# Side-chain recognition between a minibinder and a sugar transporter subunit

The target is subunit IIA of the PTS lactose/cellobiose transporter from Clostridium innocuum, and the binder is a 93-residue miniprotein.

Target sequence: MDDEIVECSMDMILNAGNARNACFQALEKMKDFSFCEAAELLEQAKQNILKSHQAHTGYMQKSIQQEQNEYCVLFAHAQDTLMTINTEINLTGYMMDIFRHYDERIRQLEAVIEKG

Starting binder sequence: SHDLEKLATLRNQLEQFVDVADFLKGLDPKMGELARLLQEAYDADSGGDKKAAIDRVVAFIDAVKLTDPQAKVVAKLTKDFVQEYKAFLDRVN

This is the structural model for those sequences.
């Protein structure tokens, strides 16, 4: 077992975990209608998941050049983790757009009621 | 602050090490005990309790004989990480 694939797997998992944490913080900000802060946190999540993906791609390119075909269950787990969290980030982006739109509509209705 | 952000990052990374150790207990059951000790460090509320829990993690890694190659590498990475975490806790206190 090449130590490098296990080390890469941990790097992927750690970066994906950082991305998930930022993504959850963005969701917390949306609960308070703090959409500017939520967008900043979601961007941080996207940058951390990119680091995870770059580690994955970098190892795969190196593995091909060295003709290595080792199966590593932790690397498979790291790939699953990366893909799962990437999906969570994408879904959170859609949720932010939806909630921001509804918040704008609610504010418009509140302004009408105050005039009334 | 940078220090508060670093503490949050380290705590989040510790959670990932708990999860990885727990995942690897299927390859080497002793990784289950490592996961338990890491969970204790994660759950500790005070800096002193957390440092004591980290010491127990390091002692376990130093004493354990792992057979699975993936478990061996993860244990080494875990030791390096928790020692970094402890060193940071010492610096900010």
């Amino acid at each position: 077992m090449d130590d490098e694939i296990v080390e890469c797997s941990m790097d992927m998992i750690l970066n994906a975990g950082n991305a998930r944490n930022a993504c959850f913080q963005a969701l917390e900000k949306m609960k308070d209608f703090s959409f500017c802060e939520a967008a900043e946190l979601l961007e941080q999540a996207k940058q951390n998941i990119l680091k995870s993906h770059q580690a994955h791609t970098g190892y795969m390119q190196k593995s091909i050049q060295q003709e290595q075909n080792e199966y590593c269950v932790l690397f498979a787990h790291a790939q699953d983790t990366l893909m799962t969290i990437n999906t969570e980030i994408n879904l959170t982006g859609y949720m932010m757009d939806i909630f921001r739109h509804y918040d704008e509509r609610i504010r418009q209705l509140e302004a009408v009621i105050e005039k009334g | 602050s940078h220090d508060l952000e670093k503490l949050a990052t380290l705590r989040n990374q510790l959670e990932q090490f708990v999860d990885v150790a727990d995942f690897l207990k299927g390859l080497d059951p002793k990784m289950g005990e490592l996961a338990r000790l890491l969970q204790e460090a994660y759950d500790a509320d005070s800096g002193g309790d957390k440092k004591a829990a980290i010491d127990r993690v390091v002692a376990f890694i130093d004493a354990v004989k792992l057979t699975d190659p993936q478990a061996k590498v993860v244990a080494k990475l875990t030791k390096d990480f928790v020692q970094e975490y402890k060193a940071f806790l010492d610096r900010v206190n």

The site is mostly helical. One stretch of the target presents Asp3, Val6, Glu7, Met10, Ile13, Leu14, Gly17, Asn18 and Asn21, another presents Val73, Leu74 and His77, and Met1 and Cys72 lie in loops. The binder meets this surface with helices 1 and 4. All structures and binding outcomes here are computed, and none is measured. Each mutant is made from, and compared with, the parent sequence, meaning the best design up to that point.

1. The binder takes Gln13 to Trp in helix 1 and Gln70 to Tyr in helix 4. In the modelled complex, this mutant binds far less favorably than the parent sequence. Trp13 keeps contact with target Leu14 and adds a hydrogen bond to Asn18. Tyr70 hydrogen-bonds to the target's Glu70 but gives up Met1 and the glutamine's bond to the Leu74 backbone, while binder Val20 also loses Leu74. These losses may outweigh the new bonds, though neither replacement is tested alone.

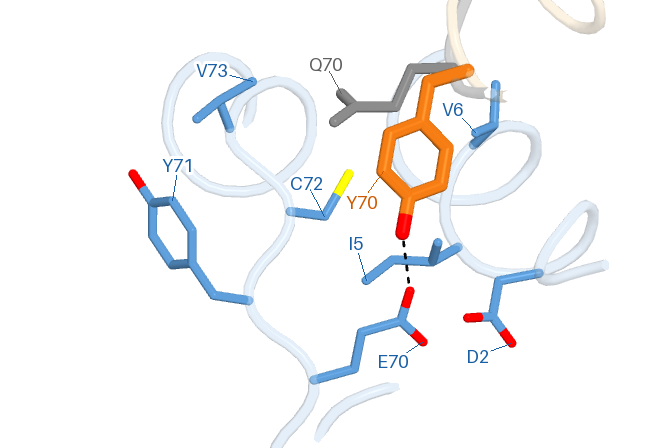
Binder Gln70 to Tyr near target Val6, Glu70 and Cys72, with the old side chain in gray, the new in orange and target residues in blue. Each close-up shows one of several predicted models, with close polar atoms joined by dashes; only those that persist from model to model count as bonds in the text.

2. Binder Val74, in helix 4, changes to Gly. Predicted binding is worse than that of the parent sequence. The valine only grazes target Val6, Met10 and Leu74, and glycine retains just a brush with Val6. Nearby, binder Pro69 and Gln70 trade Met1 for Asp2, and Gln70 loses its bond to the Leu74 backbone. Glycine tends to loosen helices, so the valine may matter by holding its neighbors in place.

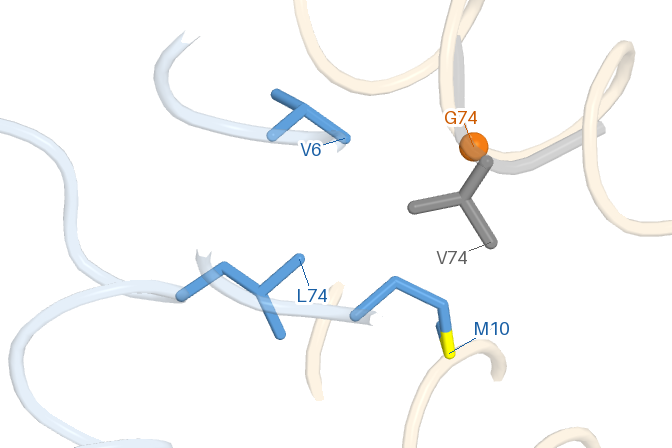
Binder Val74 to Gly, with target Val6, Met10 and Leu74.

3. Were the binder to take on Phe23 to Arg and Leu27 to Ile in helix 1, the expected result would be a large loss of binding. Phe23 covers target Val73, Leu74 and His77, whereas arginine reaches only His77, to which it hydrogen-bonds. Ile27 loses the leucine's hold on Val73, and binder Gln70 loses its backbone bond. A new bond from binder Asp19 to His77 apparently cannot make up for uncovering this hydrophobic patch.

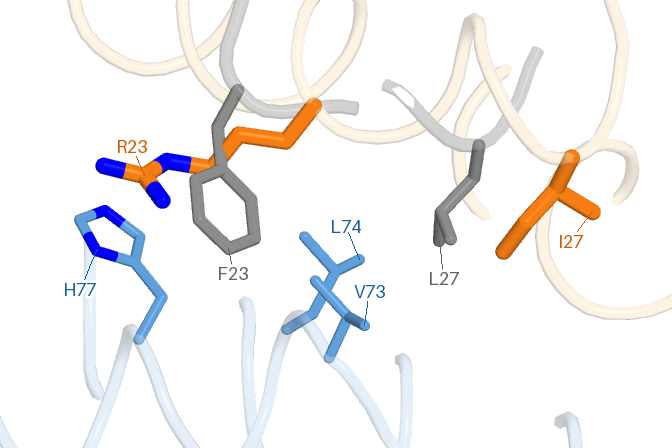
Binder Phe23 to Arg and Leu27 to Ile, with target Val73, Leu74 and His77.

4. After Phe17 to Tyr in binder helix 1, computed binding remains comparable. Either ring rests against target Met10 and Leu14, and the added hydroxyl finds no partner on the target. The parent sequence keeps Phe17.

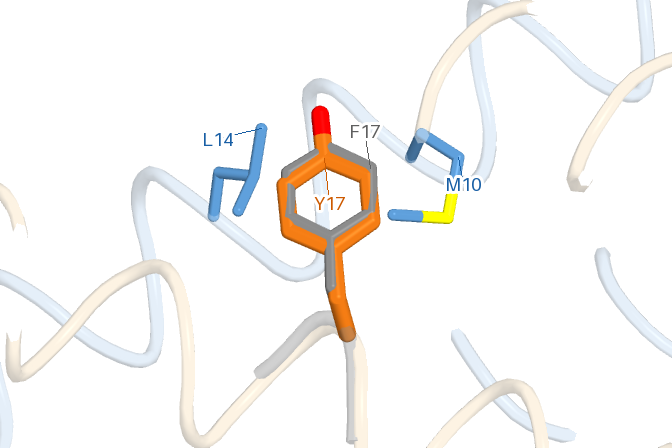
Binder Phe17 to Tyr, with target Met10 and Leu14.

5. The predicted effect of binder Gln13 to Asp is to strengthen binding. Aspartate preserves the contact with target Leu14 and adds a hydrogen bond to Asn18. A carboxylate is a good acceptor for an asparagine's amide hydrogens, which plausibly explains the gain. Asp13 enters the parent sequence.

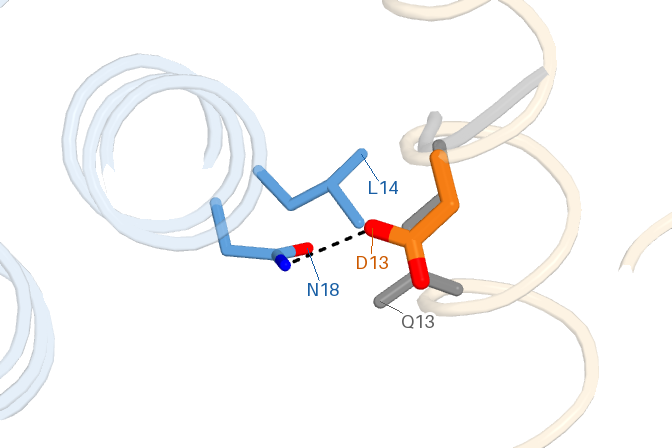
Binder Gln13 to Asp, with target Leu14 and Asn18.

6. Val20 to Phe and Phe23 to Thr are combined in binder helix 1. The modelled mutant binds far less favorably than the parent sequence. Phe20 still meets target Met10 and Ile13 but exchanges Leu74 for Leu14, and Thr23 touches the same residues as the ring it replaces. The binder shifts as a whole, pulling Pro69 and Gln70 off target Met1 and breaking the bond to the Leu74 backbone. Moving bulk from one position to the other probably spoils the fit.

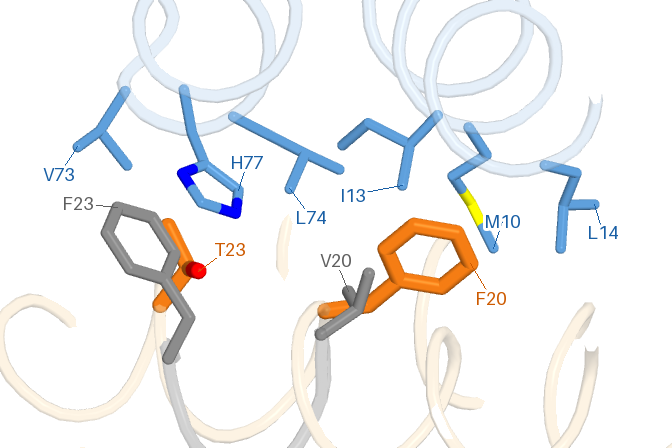
Binder Val20 to Phe and Phe23 to Thr, with target Met10, Ile13, Leu14, Val73, Leu74 and His77.

7. With Gln70 to Met and Val74 to Asn in binder helix 4, predicted binding is far worse than that of the parent sequence. The mutant cannot be placed on the target with confidence, so its contacts are unknown. Methionine lacks the amide that bonds to the target's Leu74 backbone, and asparagine brings a polar group near Val6 and Leu74. Either could contribute.

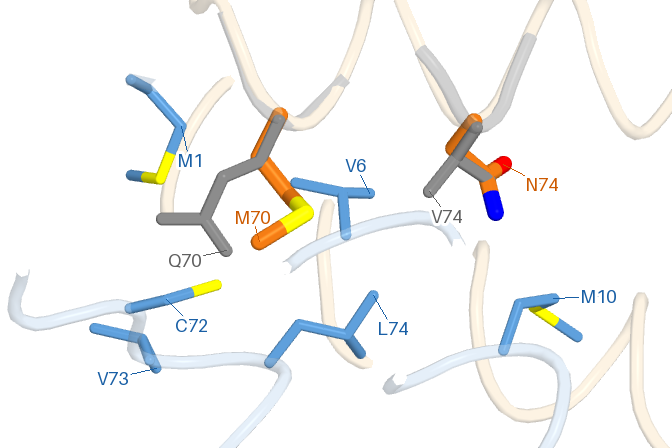
Binder Gln70 to Met and Val74 to Asn, overlaid on the parent's pose, with target Met1, Val6, Cys72 and Leu74.

8. Were helix 4 of the binder to take on Gln70 to Glu and Lys76 to Arg, the expected result would be improved binding. Glu70 keeps target Met1, Val6 and Cys72, adds Val73, and hydrogen-bonds to the backbone of Val73 as well as Leu74. These last residues begin a helix, where free backbone NH groups typically welcome a carboxylate. Arg76 forms salt bridges with target Asp3 and Glu7, where lysine had no lasting contact. This mutant alone cannot apportion the gain, and both replacements are carried forward.

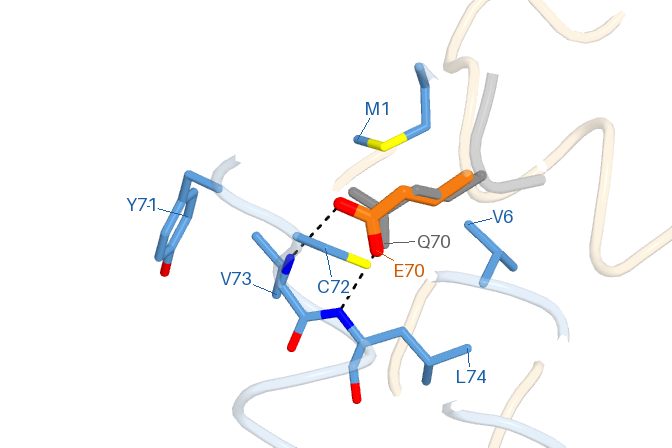
Binder Gln70 to Glu, with target Met1, Val6, Cys72, Val73 and Leu74.

9. After binder Phe17 to Leu and Glu70 to Ile, computed binding deteriorates. Leu17 scarcely reaches target Met10 and no longer meets Leu14. Ile70 lies against Val6, Cys72 and Leu74, but its side chain cannot hydrogen-bond to the backbone, and binder Val20 slips off Leu74. Both helices lose contacts, so the cost may be shared.

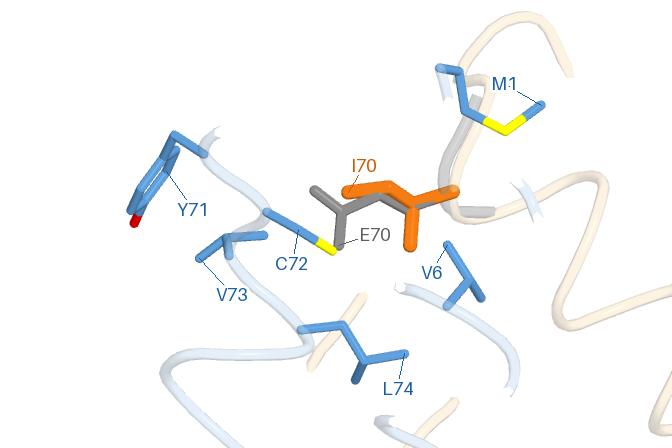
Binder Glu70 to Ile, with target Val6, Cys72, Val73 and Leu74.

10. The predicted effect of binder Glu70 to Trp is to weaken binding greatly. No reliable arrangement of the complex emerges. A bulky indole cannot accept hydrogen bonds from the target's Val73 and Leu74 backbone as glutamate does, and it may also be too large for the space.

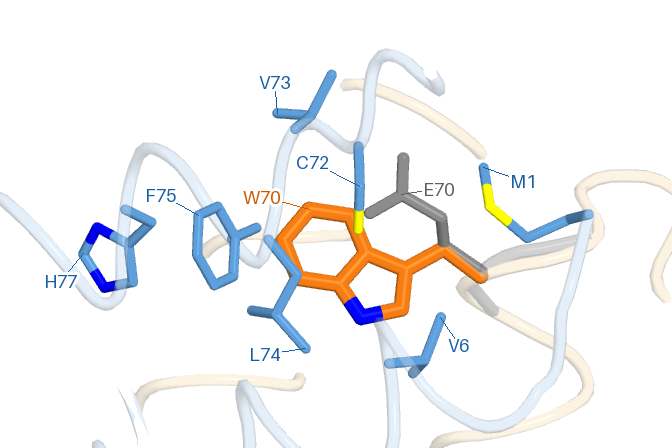
Binder Glu70 to Trp, overlaid on the parent's pose, with target Val6, Cys72, Val73 and Leu74.

11. Binder Val73, in helix 4, changes to Arg. In the modelled complex, the mutant binds less favorably than the parent sequence. Arginine keeps the valine's contacts with target Asp3 and Val6 and adds salt bridges to Asp3 and Glu7. However, binder Phe23 loses target Leu74, and binder Glu70 loses Val6. The longer side chain seems to disturb packing that is worth more than the charge pairing.

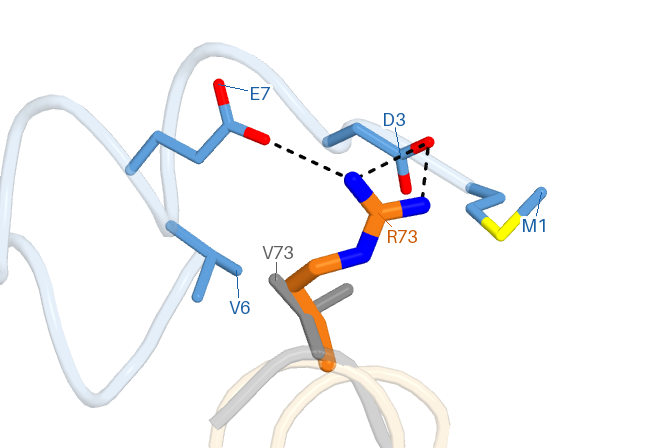
Binder Val73 to Arg, with target Asp3, Val6 and Glu7.

12. With Gln16 to Met in binder helix 1 and Glu70 to Asp in helix 4, predicted binding is worse than that of the parent sequence. Met16 covers target Ile13, Leu14 and Gly17 just as glutamine does. Asp70 retains only Val6 and makes no backbone bonds. Being one methylene shorter, it probably cannot reach target Val73 and Leu74, although a cost from Met16 is not excluded.

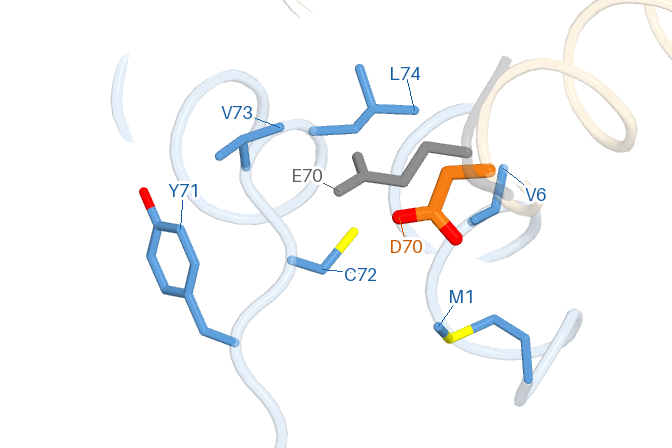
Binder Glu70 to Asp, with target Val6, Cys72, Val73 and Leu74.

13. Were the binder to take on Arg76 to Gln, the expected result would be essentially no change in binding. Yet the salt bridges to target Asp3 and Glu7 vanish, and glutamine makes no stable contact in their place. Surface ion pairs often yield little because they compete with water. By inference, Glu70 supplies most of the gain in mutant 8. The parent sequence keeps Arg76.

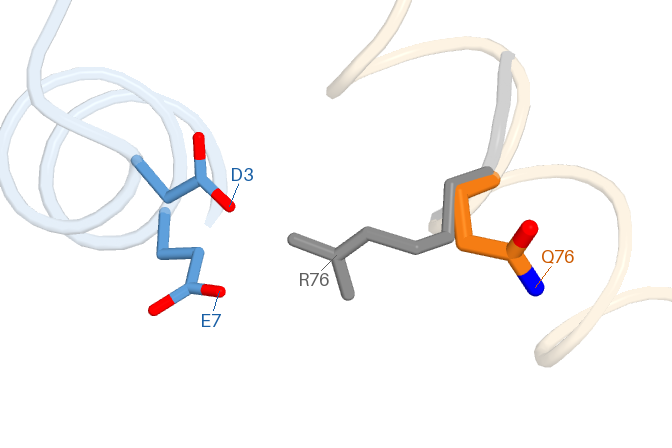
Binder Arg76 to Gln, with target Asp3 and Glu7.

14. After Asn12 to Ser and Val20 to Arg in binder helix 1, computed binding deteriorates sharply. The mutant's position on the target is too uncertain to assign contacts. In the parent sequence, Asn12 hydrogen-bonds to target Gly17 and Asn18, while Val20 nestles among Met10, Ile13 and Leu74. Serine may fall short of the former, and a long, charged arginine is poorly suited to the latter.

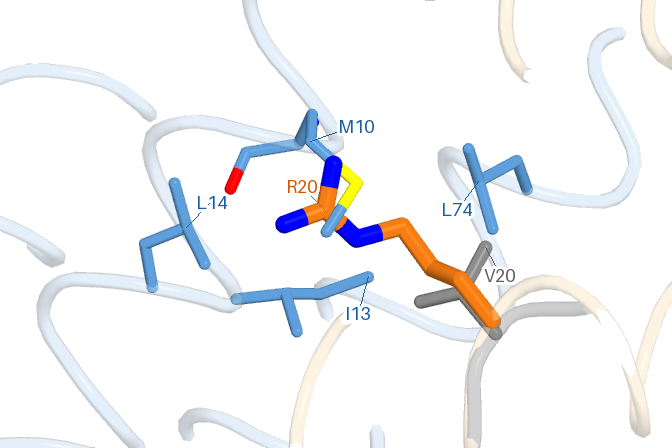
Binder Val20 to Arg, overlaid on the parent's pose, with target Met10, Ile13, Leu14 and Leu74.

15. The predicted effect of binder Val73 to Leu is to weaken binding. Leucine keeps target Asp3 and Val6 and reaches Met1 too, but binder Phe23 again loses Leu74, and binder Glu70 loses Val6. Since arginine causes the same losses, the difficulty probably lies in size or shape rather than charge.

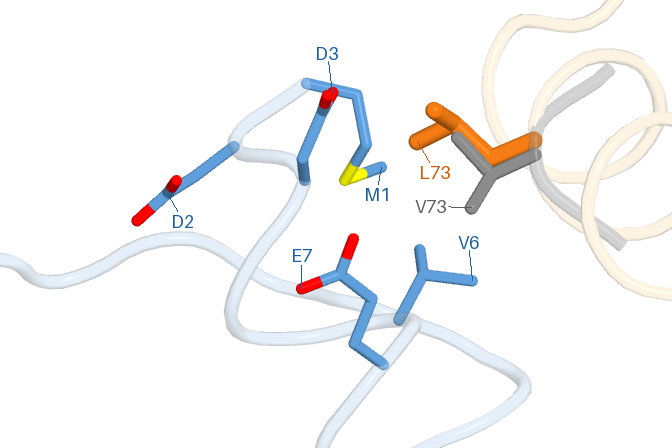
Binder Val73 to Leu, with target Met1, Asp3 and Val6.

16. Binder Asp13 changes to Glu. The modelled mutant binds about as favorably as the parent sequence. Glutamate likewise touches target Leu14 and hydrogen-bonds to Asn18, suggesting that a carboxylate serves here at either length. Asp13 stays.

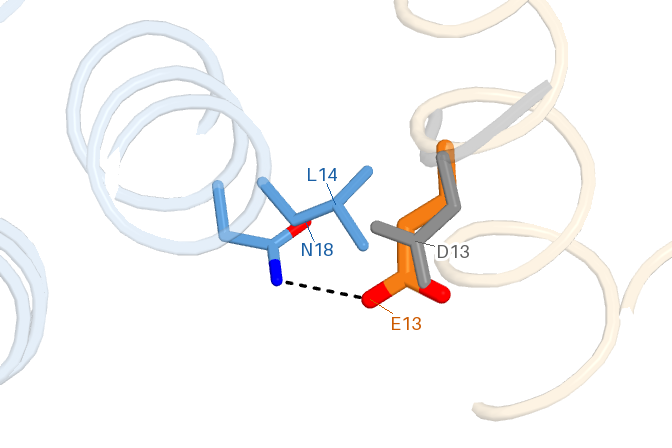
Binder Asp13 to Glu, with target Leu14 and Asn18.

17. With binder Glu70 to Phe, predicted binding is far worse than that of the parent sequence. The ring lies against target Asp2, Val6 and Cys72 but loses Met1, Val73 and the backbone hydrogen bonds, and binder Pro69 also leaves Met1. As with tryptophan, aromatic bulk appears to be no substitute for a well-placed acceptor.

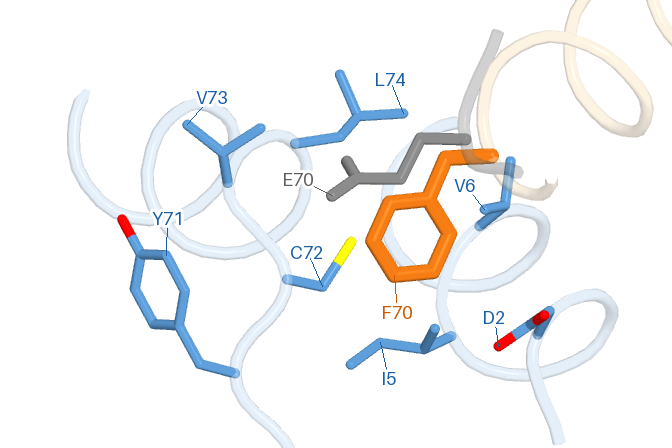
Binder Glu70 to Phe, with target Asp2, Val6, Cys72, Val73 and Leu74.

18. Were the binder to take on Val20 to Met and Val73 to Ala, the expected result would be a large loss of binding. Met20 keeps target Met10, Ile13 and Leu74, while Ala73 keeps Val6 but loses Asp3. Binder Leu24 and Val74 gain contacts with target Val73 and Met10, respectively, but Phe23 loses Leu74, Glu70 loses Val6, and Arg76 loses Glu7. The resized side chains seem to reseat the helices less snugly, though their separate effects are unknown.

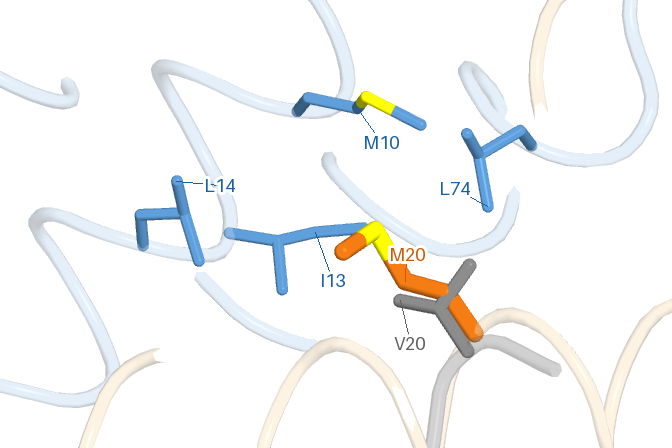
Binder Val20 to Met, with target Met10, Ile13, Leu14 and Leu74.

19. After binder Asn12 to Leu, computed binding remains comparable. Leucine keeps the contact with target Asn21 but forfeits hydrogen bonds to Asn18 and the Gly17 backbone. These bonds at the rim of the site seem to add little, which points toward Arg20 as the likelier problem in mutant 14. Asn12 stays.

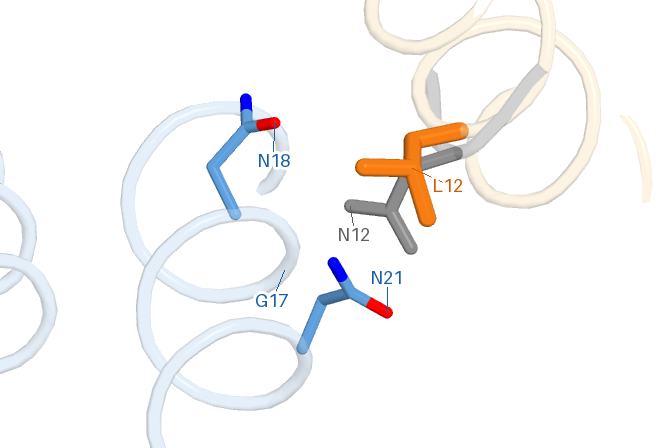
Binder Asn12 to Leu, with target Gly17, Asn18 and Asn21.

The best design overall is mutant 8, which differs from the start by Gln13 to Asp, Gln70 to Glu and Lys76 to Arg. It is predicted to bind far better than the starting binder, and its interface is modelled with confidence.

Final binder sequence: SHDLEKLATLRNDLEQFVDVADFLKGLDPKMGELARLLQEAYDADSGGDKKAAIDRVVAFIDAVKLTDPEAKVVARLTKDFVQEYKAFLDRVN

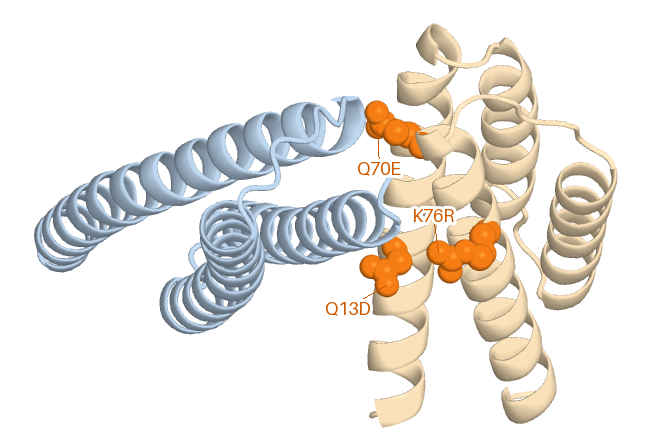
The whole final complex, with the target in pale blue, the binder in pale orange and the side chains that differ from the start as orange spheres.

For this target, the predictions favor a close hydrophobic fit supported by precisely placed carboxylates. Binder position 70 prefers glutamate, which reaches the backbone of target Val73 and Leu74. Aromatic residues there fare much worse, and the mutants carrying Asp, Ile or Met also fall behind, though each has a second replacement. Binder position 13 prefers Asp or Glu facing target Asn18.

Along binder helix 1, the models favor Phe or Tyr at 17 against target Met10 and Leu14, a compact valine at 20, and Phe23 with Leu27 over the target patch around Val73. The evidence for 20, 23 and 27 comes only from paired replacements. Along binder helix 4, valine is the preferred residue among those tried at 73 and 74. Binder Pro69 and Leu77 also contact the target but are untested, while positions 12 and 76 tolerate the loss of their polar interactions. The predictions argue against larger side chains at binder position 73, glycine at 74, charge on the hydrophobic patches, and new contacts gained at the expense of the packing and backbone bonds around target Val6 and Leu74.